# Designing a minibinder against a phage virion morphogenesis protein

The starting design is a 91-residue minibinder, mostly helical with one short strand, and its target is a phage virion morphogenesis protein from Geobacteraceae.

Target: MEISVKVHDEQAKQLLAAVSSRYGNLRPAFGAIGEIMTRRVDDRFEGQRDPDGNPWLPTKVLSNYLGYVGTRKGYKRKEAYTQAGRFRASFARYLEGKKILQLTGALRRDIHYQADDTHVEWGTSGRIPYAGIHQFGGMAGRGRKVKIPARPYLGRNVGDTMEIAPADRQAAIDILSDHLTSS

Starting design: MSEEEKYVDEVLKSYPKEDRKDAKIILNVILGILKSYPEKDGRPVFRFNPKNLKKMKEAVERLRKRNNLSSSAILSDLFEKLYKVLKKEDK

The two are predicted to dock like this:
């Protein structure tokens, strides 16, 4: 049960009645917001970019893959390494070009929205234990010694929280404007 | 001052003093989307659940009557003023 809304049924019923009776049905606007926000998150997974368009940093999976290549399994050493034993720049860029978050396919599929007459919510369900560290980054692994860089997908990180990115905000306000001024 | 309070204050400068209270009510409902925030316990989510929609309608009605305009005109003007403020933040 990942939604932590603490509003009692009575308050929700009163709000729903007021929306339905006095300002038209906002559900279409909420649905449209949910649709576009989840699509924009999916685009970020596909492009491996944060909400501001910046590319994500390499993941622990890439770091583990680099360790595997370092054992010379499955790759020719001359194509991957210089004589000094460092990765060639072209090979490093090749590794970064792989989808960094293939291990997060479950997270990408978990992105959803819910909309009704009173609200819209979009993001994750809580079934994906690494959803938070993916968005915010942090320390992980045994003894919490592995630094995991943030790879934001839902919002712009600000301090220890997130905010809606300007482009997402604009899209939501455009939908509200169209709904409220066309009716 | 919070980000949404800054936007509201800036938009209100474009209104006559007598209209600012009602315009503020409407803006606070619309800008509630800026108050959506994640749960820190590993469930990133945004939530937009506007409150006071009845008060918003009453404020629109008062603005409509005071200015002899339609509700659509009142809201279109408010959104236009809001867009102008939001575009400044993008630059």
């Amino acid at each position: 049960m990942e939604i932590s809304v603490k509003v009692h049924d009575e308050q929700a019923k009163q709000l729903l009645a007021a929306v339905s009776s006095r300002y038209g049905n906002l559900r279409p606007a909420f649905g449209a917001i949910g649709e576009i926000m989840t699509r924009r998150v999916d685009d970020r997974f596909e492009g491996q970019r944060d909400p501001d368009g910046n590319p994500w940093l390499p993941t622990k999976v890439l770091s583990n893959y680099l360790g595997y290549v370092g054992t010379r399994k499955g790759y020719k050493r001359k194509e991957a390494y210089t004589q000094a034993g460092r990765f060639r720049a072209s090979f490093a860029r090749y590794l970064e070009g792989k989808k960094i978050l293939q291990l997060t396919g479950a997270l990408r599929r978990d992105i959803h929205y819910q909309a009704d007459d009173t609200h819209v919510e979009w993001g994750t369900s809580g079934r994906i234990p690494y959803a938070g560290i993916h968005q915010f980054g942090g320390m992980a692994g045994r003894g919490r010694k592995v630094k995991i860089p943030a790879r934001p997908y839902l919002g712009r990180n600000v301090g220890d929280t997130m905010e809606i990115a300007p482009a997402d905000r604009q899209a939501a306000i455009d939908i509200l404007s169209d709904h409220l001024t066309s009716s | 001052m919070s980000e949404e309070e800054k936007y509201v204050d800036e938009v209100l400068k474009s209104y006559p003093k007598e209209d600012r209270k009602d315009a503020k009510i409407i803006l606070n409902v619309i800008l509630g989307i800026l108050k959506s925030y994640p749960e820190k316990d590993g469930r990133p989510v945004f939530r937009f659940n506007p409150k006071n929609l009845k008060k918003m309608k009453e404020a629109v009605e008062r603005l409509r009557k005071r200015n002899n305009l339609s509700s659509s005109a009142i809201l279109s003007d408010l959104f236009e003023k809001l867009y102008k403020v939001l575009k400044k933040e993008d630059k």

The binder's strand and flanking loops pair backbone to backbone with the target's V120, W122 and T124. Its third and fourth helices lie against the target helices bearing Y23 and I173 to T181, while its second reaches W122 and R169.

All structures and binding outcomes here come from computer prediction, not experiment. Each round tests one binder mutation against the baseline, the best design so far.

## Round 1

The binder's F79, in helix 4, rests against the target's I173, L176, S177, L180 and T181. What does F79Q do?

Prediction: The variant ranks far lower, and no reliable binding arrangement emerges. A polar amide is probably a poor substitute for an aromatic ring on this largely hydrophobic surface.

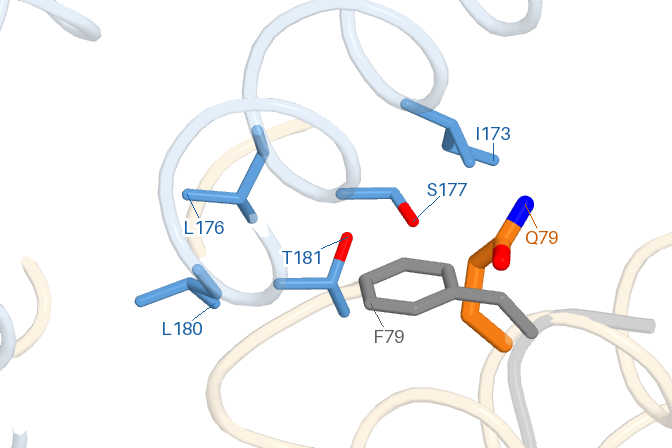
F79Q near the target's I173, L176 and L180, with the old side chain gray, the new one orange and target residues blue. Each close-up shows one of several predicted models, with close polar atoms joined by dashes; the text goes by what most predictions agree on, which may be fewer bonds.

## Round 2

In helix 2, the binder's I33 touches the target's W122, I164 and A172. How does I33W fare?

Prediction: It is far inferior by the score, leaving the binder's placement uncertain. Tryptophan is also hydrophobic, but its rigid double ring may be too bulky for the space.

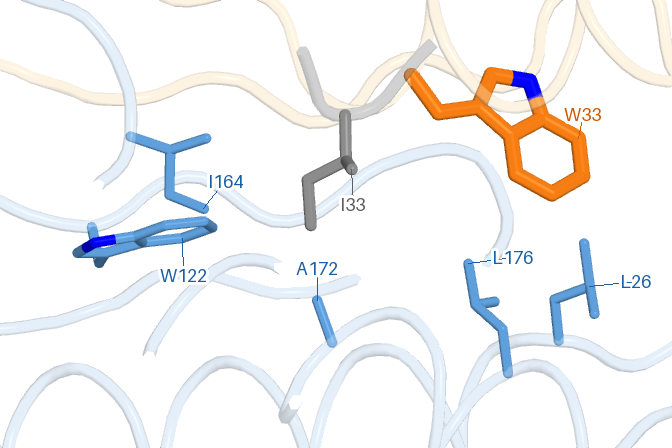
I33W with the target's W122, I164 and A172.

## Round 3

The binder's loop residue R43 forms a salt bridge with the target's E121, hydrogen-bonds to the T124 backbone and lies along T124 to G126. What follows from R43L?

Prediction: The design ranks much lower and has no dependable docked structure. Leucine's side chain can make neither polar interaction, which likely explains the drop.

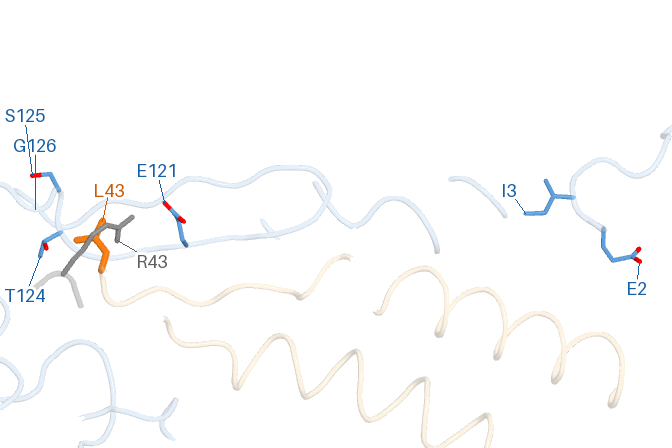
R43L beside the target's E121 and T124 to G126.

## Round 4

L75, in the binder's helix 4, contacts the target's Y23 and L180. What is the effect of L75D?

Prediction: By the score it is greatly inferior, and the complex cannot be modelled with confidence. Burying a carboxylate here would presumably cost its surrounding water and offer little in return.

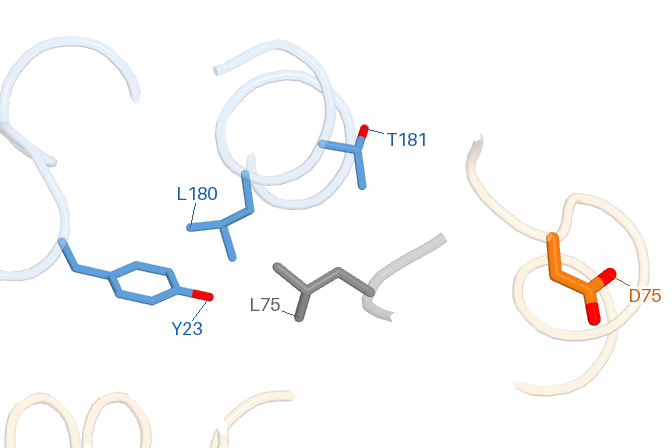
L75D, overlaid on the earlier pose, with the target's Y23 and L180.

## Round 5

On the binder's strand, R47 lies against the target's E121 and pairs with its charge. How does R47Y compare?

Prediction: It ranks far below the baseline, with no trustworthy fit to the target. Losing the salt bridge may be responsible, as may the shape of the ring.

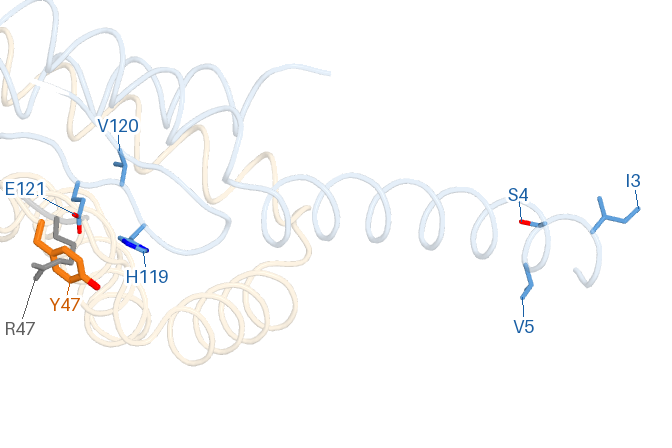
R47Y near the target's H119, V120 and E121.

## Round 6

Just past the strand, the binder's N49 touches the target's H119. What happens with N49T?

Prediction: The variant is much inferior by the score and finds no convincing position. That modest contact does not explain so large a fall, though branched threonine might disturb the loop's shape.

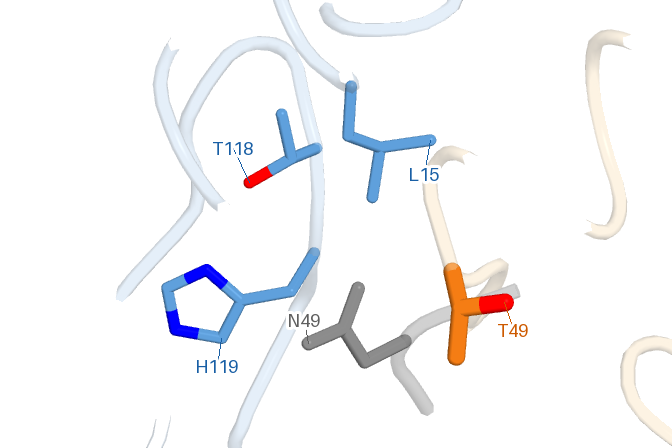
N49T, overlaid on the earlier pose, with the target's T118 and H119.

## Round 7

The binder's S71, in helix 4, has no consistent contact with the target. What does S71D bring?

Prediction: It ranks higher and replaces the starting design as the baseline. The aspartate only grazes the target's V19, R22 and Y23. Attraction to R22 could help, but no salt bridge is evident, so the cause is uncertain.

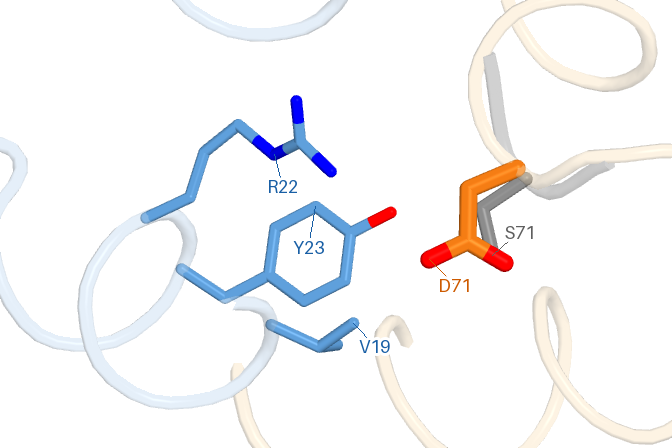
S71D with the target's V19, R22 and Y23.

## Round 8

P50, in the binder's helix 3, sits against the target's F30. How does P50F turn out?

Prediction: This design is inferior by the score, so proline stays. Phenylalanine reaches the target's L26, F30 and T118, and forms a backbone hydrogen bond with T118. Elsewhere, the binder's P38 gains a contact, but its Y7, N49 and L82 lose theirs with R169, H119 and I173. The larger ring may be unsettling the wider fit.

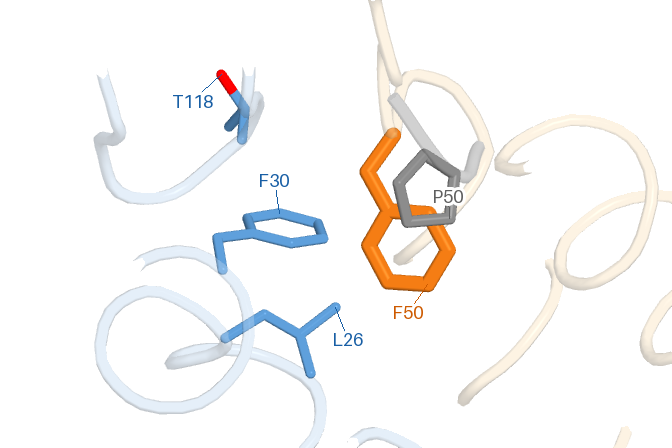
P50F among the target's L26, F30 and T118.

## Round 9

In helix 1, the binder's E3 lies near the target's similarly charged E163 and forms a salt bridge with R169. What comes of E3Y?

Prediction: The ranking hardly moves, and the baseline is retained. Tyrosine rests on E163 and hydrogen-bonds to R169, so relief from repulsion may roughly offset the lost salt bridge.

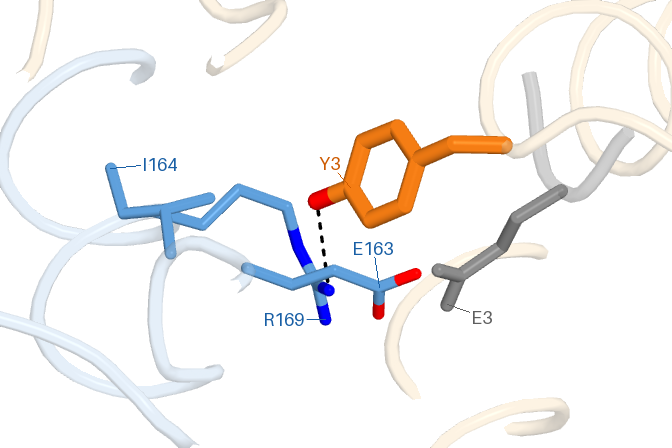
E3Y near the target's E163 and R169.

## Round 10

The binder's strand residue V45 lies against the target's E121. What does V45Q change?

Prediction: The variant is superior by the score and joins S71D in the baseline. Glutamine still touches E121, but the binder shifts, and its strand now pairs two residues earlier along the target's.

The binder's I33 gains contact with the target's F30, and its Y37 meets W122 and hydrogen-bonds to the L154 backbone. The binder's E3 leaves E163, while its Y7 and R43 lose touch with R169 and G126. The benefit probably comes from this rearrangement as a whole.

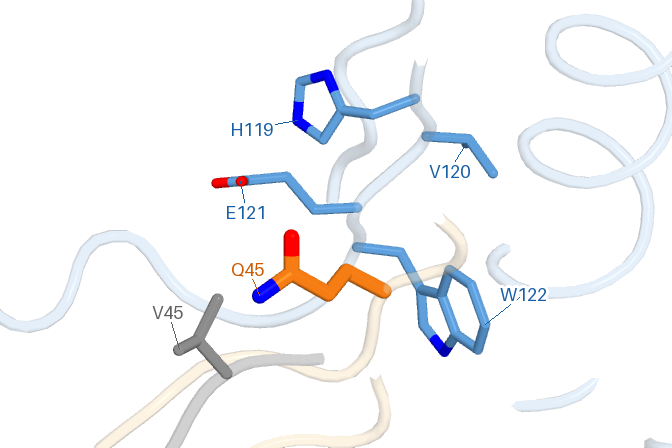
V45Q, with the old binder overlaid on the new pose, beside the target's H119 to W122.

## Round 11

The binder's loop residue P44 now touches the target's W122 and L154 and shares a backbone hydrogen bond with W122. How does P44L perform?

Prediction: It ranks lower and is set aside. Leucine keeps those interactions and adds the target's M162, but the binder's Y37 loses its hold on W122, L154 and M162. That loss plausibly outweighs the gain.

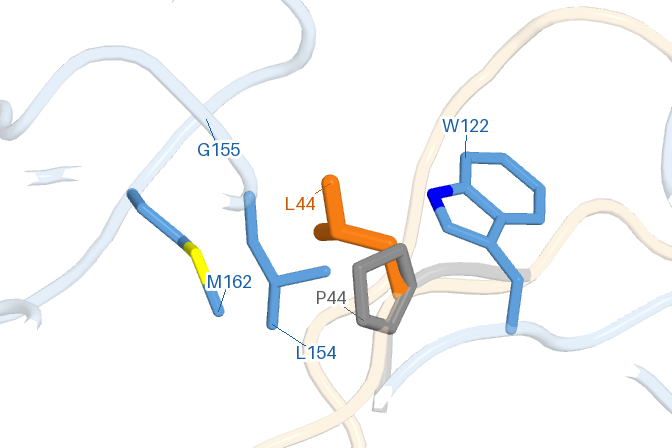
P44L with the target's W122, L154 and M162.

## Round 12

After the strand, the binder's F48 contacts the target's L26 and F30, and its backbone bonds to T118. What results from F48V?

Prediction: The design ranks higher, and F48V is carried forward. Valine preserves these interactions and also nestles against T118. The binder's L53 and M56 gain contact with the target's L26 and L180, although its K40 leaves F136. A smaller side chain may let helix 3 settle closer.

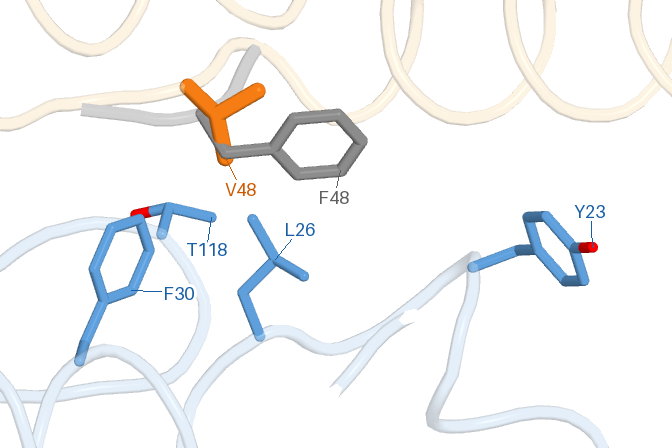
F48V near the target's L26, F30 and T118.

## Round 13

With V48 in place, the binder's P44 still touches and bonds to the target's W122 and contacts L154. What does P44L do in this setting?

Prediction: It ranks about level, so proline remains. Leucine again adds M162, but this time the binder's Y37 keeps its contacts, and its S36 and G42 gain hydrogen bonds to the target backbone at I164 and T124. The cost of leucine seems to depend on the surrounding fit.

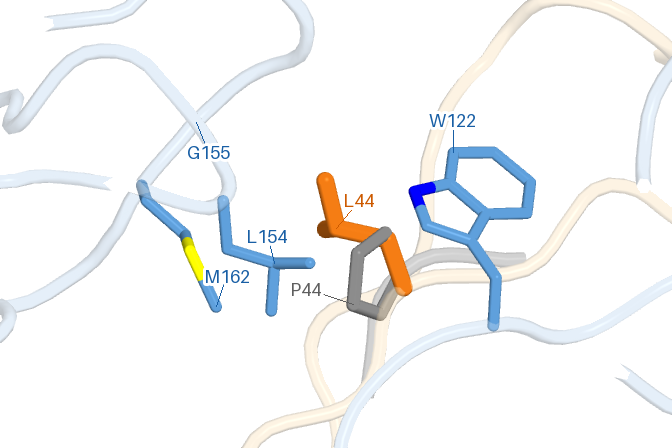
P44L beside the target's W122, L154, G155 and M162.

## Round 14

The binder's F79 now spans the target's I173, L176, S177 and L180. What is the outcome of F79L?

Prediction: It is far inferior by the score and is dropped. Leucine touches only S177. Together with F79Q, this suggests that the site needs the breadth of the ring as well as a nonpolar side chain.

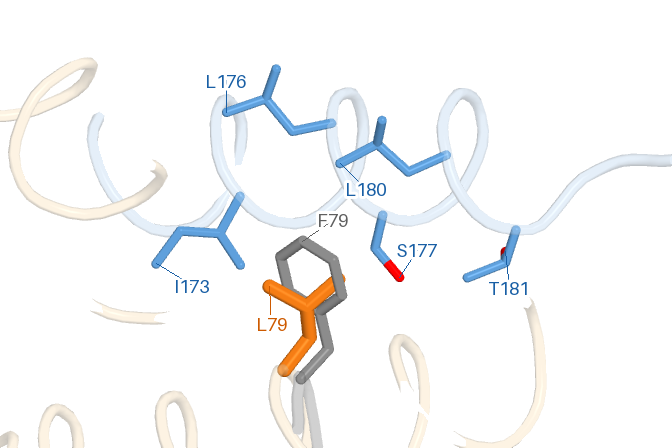
F79L with the target's I173, L176, S177 and L180.

## Round 15

Farther along helix 4, the binder's L86 leans on the target's R169. How does L86M rank?

Prediction: It is comparable by the score and is not adopted. Methionine also reaches I173, and the binder's P44 gains M162, but its F79 loses L176. These changes may cancel out.

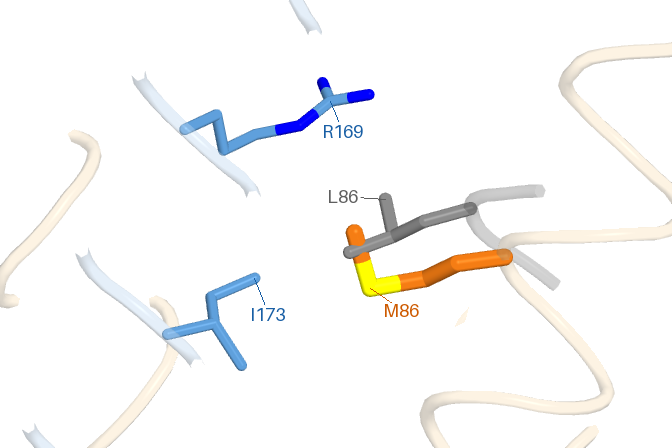
L86M near the target's R169 and I173.

## Round 16

The binder's strand residue F46 contacts the target's I33, V120, W122, I164 and A172, with a backbone hydrogen bond to V120. What happens with F46M?

Prediction: The ranking is essentially unchanged, and phenylalanine is kept. Methionine retains the hydrogen bond and contact with the target's I33, W122 and A172. A flexible hydrophobic chain apparently fills enough of this pocket.

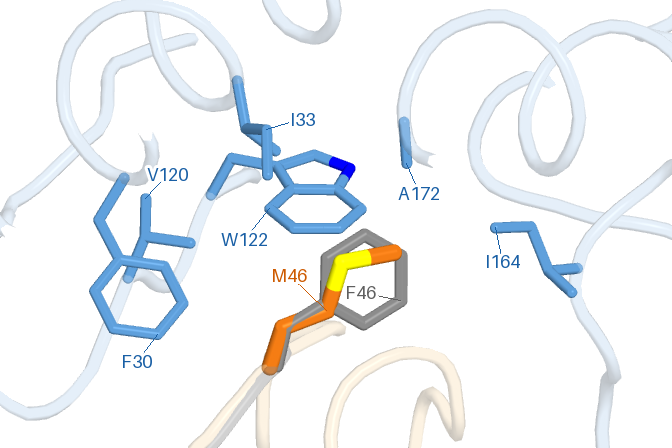
F46M among the target's I33, V120, W122, I164 and A172.

## Round 17

S72, in the binder's helix 4, hydrogen-bonds to the backbone of the target's T181. What does S72K do?

Prediction: It ranks about the same, leaving the baseline in place. Lysine rests against T181 without the hydrogen bond. The binder's K40 and R43 pick up contacts with D160 and H112, while its F79 loses L176. The serine's bond appears replaceable.

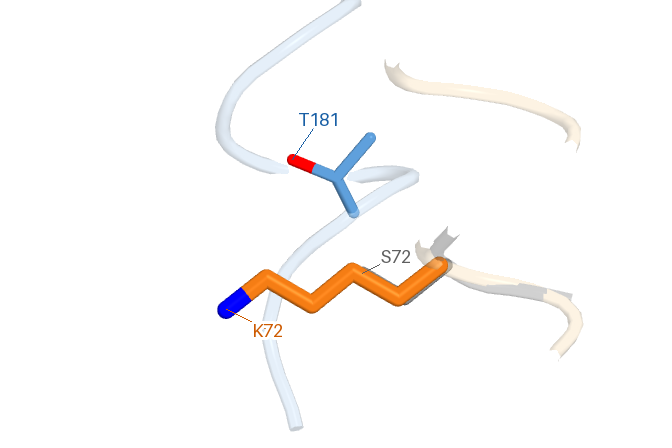
S72K beside the target's T181.

## What this target wants from a binder

The best design comes from round 12 and carries S71D, V45Q and F48V. It ranks far higher than the start, with a confidently predicted interface.

Final design: MSEEEKYVDEVLKSYPKEDRKDAKIILNVILGILKSYPEKDGRPQFRVNPKNLKKMKEAVERLRKRNNLSDSAILSDLFEKLYKVLKKEDK

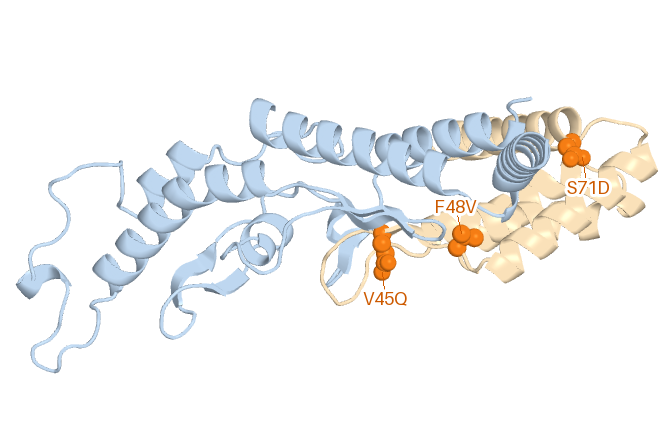
The final complex, with the target pale blue, the binder pale orange and the changed side chains as orange spheres.

The predictions favor a binder that pairs its backbone with the target's T118, V120 and W122 and covers the neighboring helices with well-fitted hydrophobic side chains. On the binder, that means phenylalanine at 79 against the target's I173 to L180, and leucine at 75 against Y23 and L180. Position 46 accepts phenylalanine or methionine, position 48 does better with valine after the strand shifts, and Y37 adds contact around the target's W122 and L154.

Among the binder's polar residues, the predictions favor R43 and Q45 near the target's E121, and D71 near R22. Binder positions 3, 72 and 86 tolerate the substitutions tried.

The changes to avoid are a polar or smaller residue at 79, a negative charge at 75, and large rings at 33 or 50. Leucine at 44 offers no predicted gain. R43L, R47Y and N49T also fare very poorly, though they were tested only before the shift in pose.